Mutational analysis of a nanobody designed against a polymerase beta nucleotidyltransferase domain-containing protein from Sphingobacteriaceae

Target sequence: MTDYLKIVKEIILKRVPLRDYSVFLFGSRARATNHDKSDIDVGVWGNAPLSKFLKSDLQDELDESIVPYKIDVIDFYKASDEFKAQALQKIEIWSLSKDSKLNSEASPKL

Starting nanobody, numbered sequentially along the chain: QVQLQESGGGLVQAGGSLRLSCAGSGRTERIAVMAWFRQAPGKEREFVSSILIRKGTTVYRDSVKGRFTIARDNAANAVYLQMNSLKPEDTAVYYCAAKEKRPYQHYWGQGTQVTVSS

In silico complex, binder last:
């Protein structure tokens, strides 16, 4: 079995400023309800929107990788409260920033 | 509609070198990226290196950086992996992979054995 999630994680964690943004897997792959060709959904969340240039460069690098699935990088700063509530029910944390809202909203115990 | 054939595997002593080749045939004009993966017995298949066909941008797993080099053959639709300073832990079946532009199609070769003796 090929671990494409590790490739995606390495690409994202290299580019995202991890002091300012938390990074986590969500969606069907985090819930373990995915099928073989399911999208890979990755959340990024900080106290400011993710730079549009950074997000664009990140999407380009992910699209050009050997990973054969669609990869969606979602900026949770801009996401609705309803979307956050549903998405954050089950996540796999890849990196936590010091001032992460993820600690205060998705994980009441640390 | 794309076939990949690896060659160049074999037995080598630790510290030695091997060069793997992967030749693509068929309708290869849509291939955007080619890569090497490897699988040791009882382990999951792991990424080794990739190259973007047009831009030439390369990516390496950390454990092979500085020892392995992926490059595109001048003949196009082929890549090689130059493996230097080989270690016993590099022993594996090495697989070539290729991915098309959207819609994504993914192709695998059959693999070539690399064995590094101590």

All structures and binding effects described here were predicted by computation, and none was measured.

1. The first mutant, V33E, put an acidic side chain in CDR1 of the starting nanobody, which served as the baseline. That design had no reliable placement on the target, so V33 had no assignable contacts. The predicted effect was negative. The mutant could not be placed reliably either, leaving no structural explanation, and the mutation was dropped.

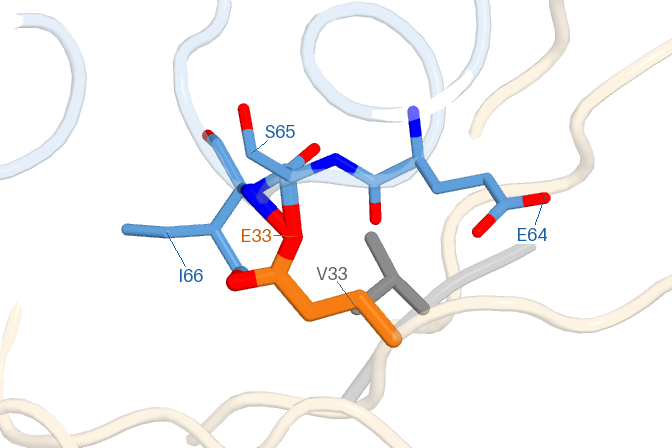
V33E near target E64, S65 and I66, with the old side chain in gray, the new one in orange and target residues in blue. These views use one predicted model apiece and draw its polar contacts as dashes; the text follows the consensus of the predictions, so the two can differ.

2. L52Y/K99F introduced aromatic rings into CDR2 and CDR3, replacing residues whose partners were still undefined. The pair came out behind in the prediction. The binding mode remained uncertain, neither ring could be singled out as the cause, and the baseline stood.

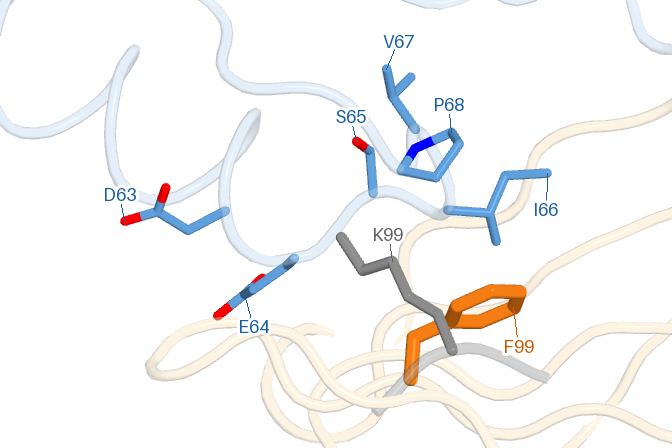
K99F with target residues D63 to P68.

3. V33D/A97E added carboxylates in CDR1 and at the base of CDR3, again at sites with no established contacts. Computed binding went down, and both mutations were discarded. Acid at position 33 had now featured in two unfavorable mutants, but without a dependable complex, charge repulsion was only a conjecture.

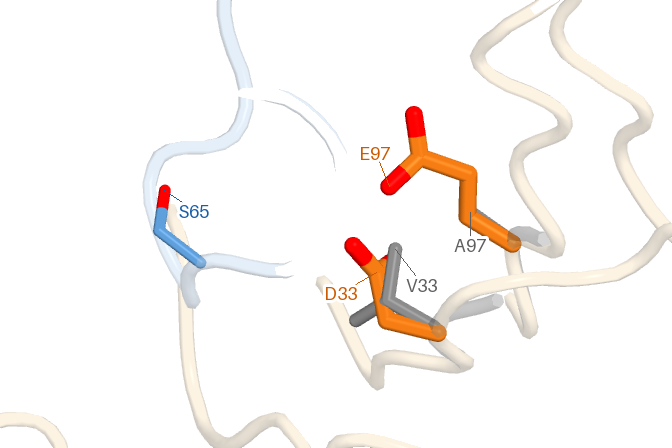
V33D/A97E near target S65, with the earlier nanobody superposed on the mutant's pose.

4. R102Y exchanged a CDR3 arginine, which had no assignable partner, for tyrosine. The calculation favored this mutant, and it became the baseline. The nanobody now took up a defined position on the target, yet Y102 itself made no consistent contact there. The contacts therefore did not explain the gain, although the ring may have acted indirectly on the conformation of the loop.

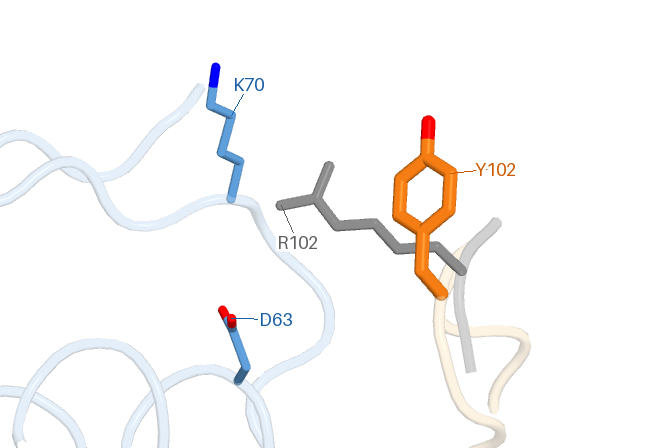
R102Y with target D63 and K70.

5. V33L lengthened a CDR1 side chain that, in the new baseline, lay against S65 and I66 in a target loop. Predicted affinity was much lower, and the complex lost its defined arrangement. Because leucine is hydrophobic like valine, size or shape was the likely problem: the space beside this loop appeared too tight for it. Valine was retained.

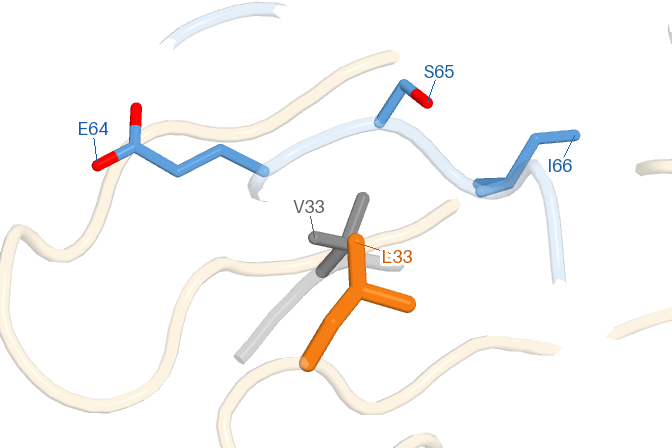
V33L with target E64, S65 and I66.

6. K99S/Y104E altered two CDR3 residues. K99 had donated hydrogen bonds to the backbone of target D63, S65 and V67 while resting against I66, and Y104 had hydrogen-bonded to D63 and touched P68. The pair was strongly disfavored by the calculation and was not kept. No reliable placement remained. Serine was probably too short to reach the backbone groups that lysine had bridged, and glutamate would have put negative charge near target D63, but the two effects could not be separated.

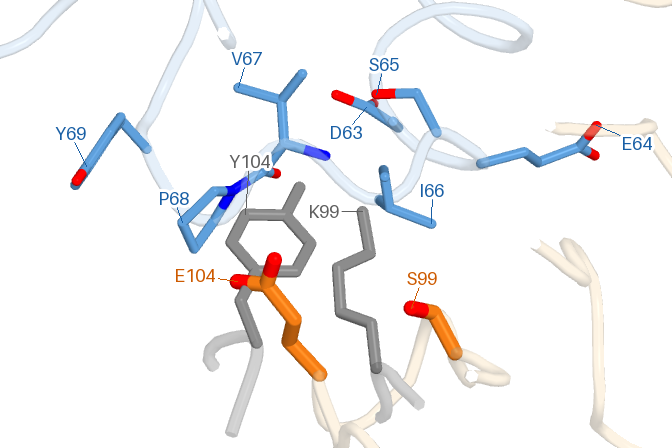
K99S/Y104E with target residues D63 to Y69.

7. Y104V changed only the tyrosine that had contacted target D63 and P68. The predicted effect was negative, so Y104 stayed. The mutant's position on the target was uncertain. Valine has neither a hydroxyl for hydrogen bonding nor a flat ring to lay against proline, and the same was true of glutamate in the previous mutant, suggesting that one or both features mattered.

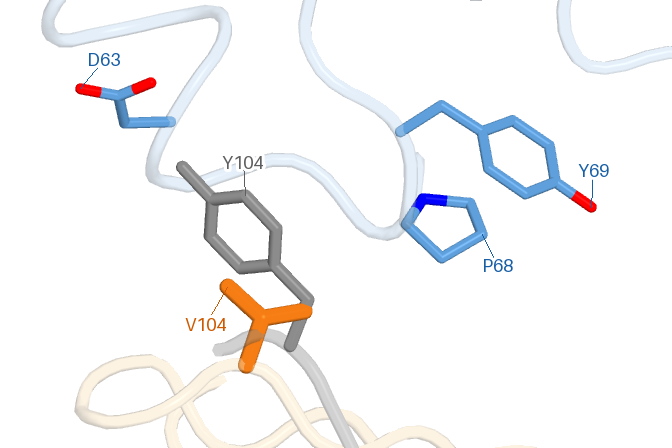
Y104V with target D63, P68 and Y69.

8. K99H replaced only the lysine that had lain along target I66 and bonded to the backbone of D63, S65 and V67. Computed binding fell sharply, and the model no longer settled on a binding mode. Histidine can donate hydrogen bonds, but it is shorter, more rigid and mostly neutral. A charged amine on a flexible chain seemed better able to reach several backbone carbonyls at once, and lysine was kept.

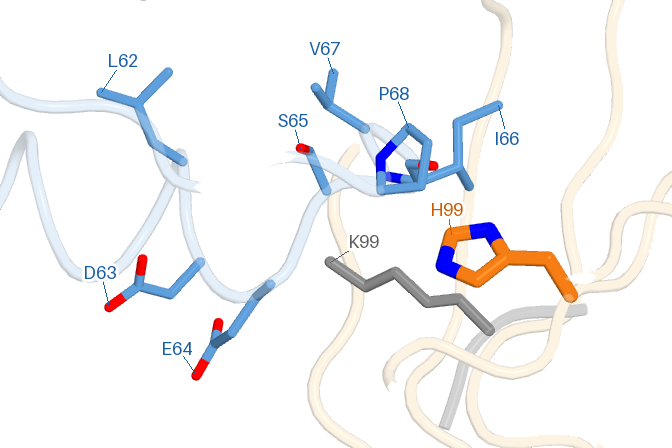
K99H with target residues L62 to P68.

9. L52I moved the branch point of a CDR2 side chain that had rested against E64, at the end of a target helix. This mutant came out ahead in the prediction and became the baseline, carrying R102Y with it. I52 still touched E64, while elsewhere a close approach between two positive charges, nanobody K65 and target K14, disappeared. The β-branched side chain may have adjusted the fit enough to relieve that repulsion, although the link was indirect.

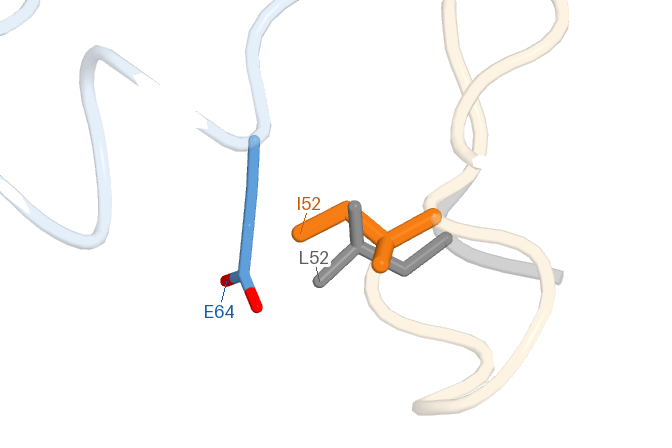
L52I with target E64.

10. V33Y/I52K placed tyrosine where valine had met target S65 and I66, and lysine where isoleucine had met E64. Predicted affinity was far lower, and neither mutation was carried forward. Although lysine might have paired with the glutamate, no dependable complex emerged. Crowding by tyrosine would agree with the result for V33L, but the loss of isoleucine could also have contributed.

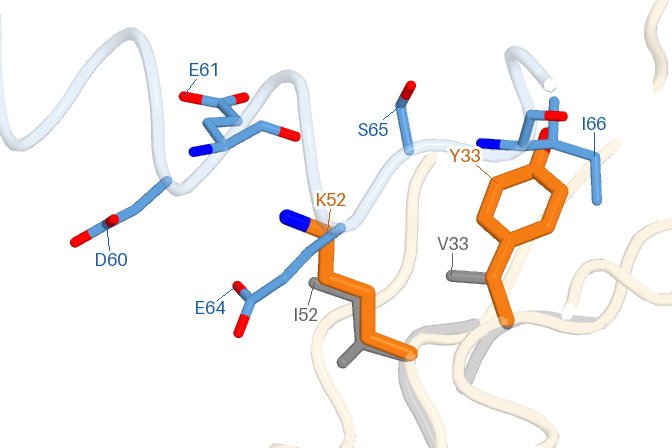
V33Y/I52K with target D60, E61, E64, S65 and I66, the mutant superposed on the earlier design's pose.

11. A35F enlarged a CDR1 alanine whose methyl group had touched target I66. The predicted effect was strongly negative, and alanine was retained. The nanobody could no longer be placed with any certainty. Phenylalanine was chemically suited to an isoleucine partner, so the likeliest explanation was that its ring took up space that I66 needed.

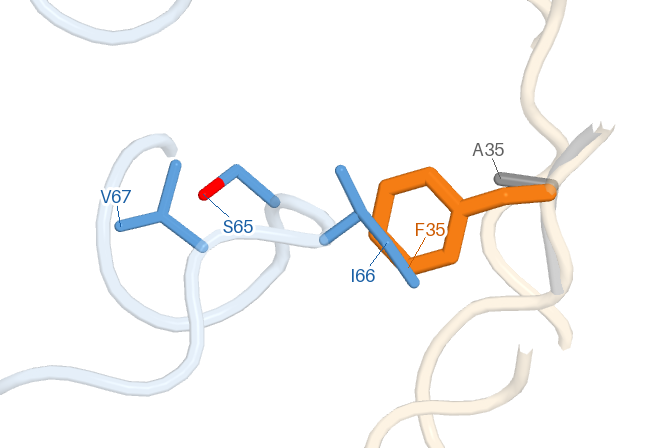
A35F with target S65, I66 and V67, the mutant superposed on the earlier design's pose.

12. A35K put a long, charged side chain at the same point of contact with target I66. It fell far behind the baseline in the prediction and was discarded. The binding mode was again unresolved. Burying a charge would be costly, but the feature shared with phenylalanine was bulk, which pointed to a site with room for little more than a methyl group.

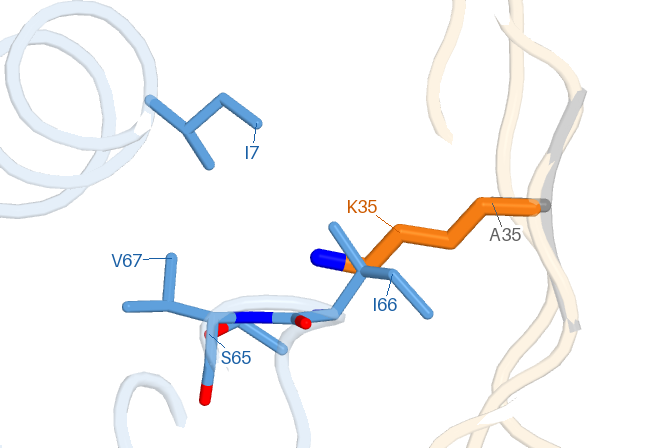
A35K with target I7, S65, I66 and V67, the mutant superposed on the earlier design's pose.

13. A97M extended an alanine at the base of CDR3 that had only grazed target I66. Computed binding dropped steeply, leaving the baseline unchanged. Methionine established no dependable contact, because the complex as a whole became uncertain. As at position 35, a longer side chain may have crowded I66 or the surrounding nanobody residues.

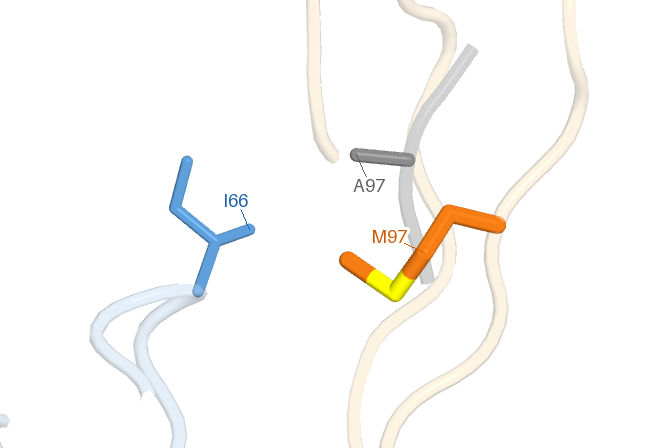
A97M with target I66.

14. A98V added two methyl groups to the neighboring alanine, which had also made only marginal contact with target I66. The calculation disfavored the mutation, and it was not kept. The complex remained well defined, with valine touching I66 just as lightly. The contacts did not account for the decline, though the added bulk evidently brought no new packing against the target.

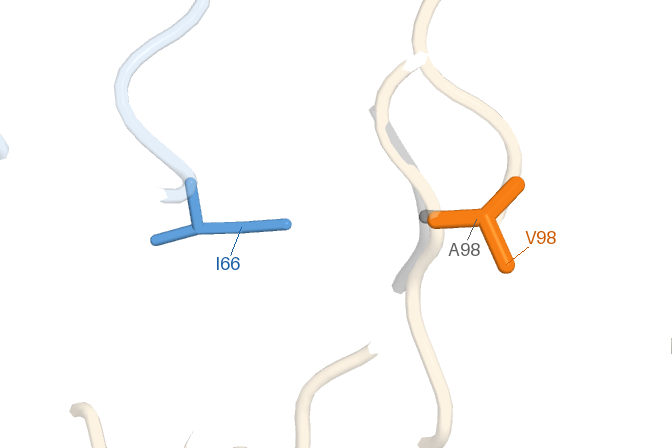
A98V with target I66.

15. I52L/A98G restored leucine at the contact with target E64 and removed the CDR3 alanine side chain at the fringe of I66. Predicted affinity was lower, so I52 and A98 remained. The mutant had no reliable placement. The reversion probably gave up the earlier benefit of isoleucine, and glycine may have loosened the base of CDR3, but their shares were unknown.

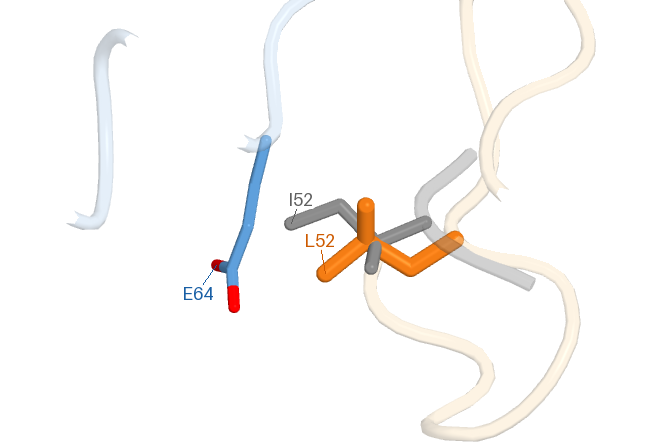
I52L with target E64.

16. V33S/H106L replaced the CDR1 valine lying against target S65 and I66, together with a CDR3 histidine that had touched P68. Computed binding went up substantially, and the mutant became the baseline. S33 kept both contacts and added hydrogen bonds to the backbone of target E64, S65 and I66, while L106 reached I66 as well as P68. The nanobody also shifted on the target. Its A32 met target E64, S50 met I66 and F47 met D3, whereas F37 left I7 and I66, and F47 left I66. A small hydroxyl-bearing residue plausibly suited the tight space beside the loop backbone, and leucine offered nonpolar surface to two nonpolar partners. Neither mutation was tested alone, so the gain belonged to the pair.

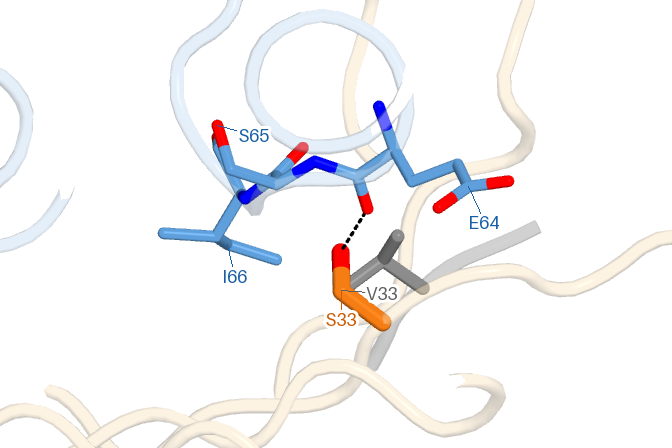
V33S with target E64, S65 and I66.

The best design overall was this V33S/L52I/R102Y/H106L nanobody, which had a well-defined modelled interface and came out far ahead of the starting design in the prediction.

Final sequence: QVQLQESGGGLVQAGGSLRLSCAGSGRTERIASMAWFRQAPGKEREFVSSIIIRKGTTVYRDSVKGRFTIARDNAANAVYLQMNSLKPEDTAVYYCAAKEKYPYQLYWGQGTQVTVSS

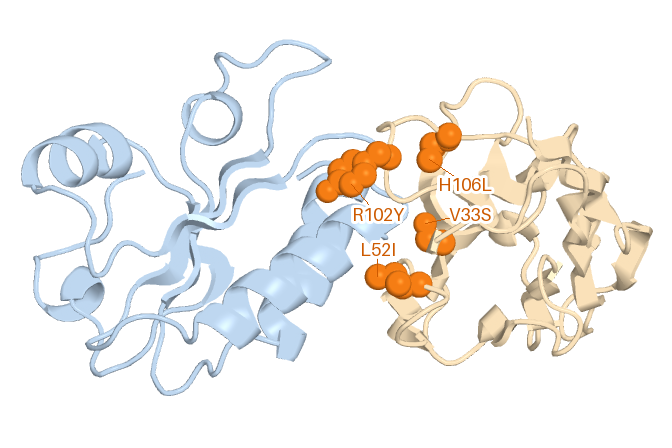
The complete final complex, with the target in pale blue, the nanobody in pale orange and the side chains that differ from the start as orange spheres.

Taken together, the predictions favored a binder that fitted closely around the target segment from D63 to P68. Target I66 lay at the center, surrounded by nanobody S33, A35, S50, K99 and L106, and the adjacent backbone accepted hydrogen bonds from S33 and K99. The preferred side chains were lysine at 99, alanine at 35, 97 and 98, and a small hydrogen-bond donor at 33 combined with leucine at 106. Isoleucine was favored at 52, where it finally rested against target E61 and S65. Tyrosine was favored at both 102 and 104: in the final model Y102 hydrogen-bonded to target D63, and Y104 lay along P68, Y69 and K70.

Around this core, the model paired complementary charges, although these positions were not tested by mutation. Nanobody R54, K55 and K101 formed salt bridges with the acidic target helix bearing D57, D60, E61 and E64, with K55 also lying close to the like charge of target R15. Framework R61 and K65 paired with target D3 and E10, and framework F37 and F47 covered target Y4 and I7, respectively.

The calculations argued against enlarging nanobody positions 33, 35, 97 or 98, placing acid at 33, and giving up the lysine at 99 or the tyrosine at 104. What they favored for this target was a snug fit around I66, hydrogen-bond donors directed at the exposed loop backbone, and positive charge facing the acidic helix.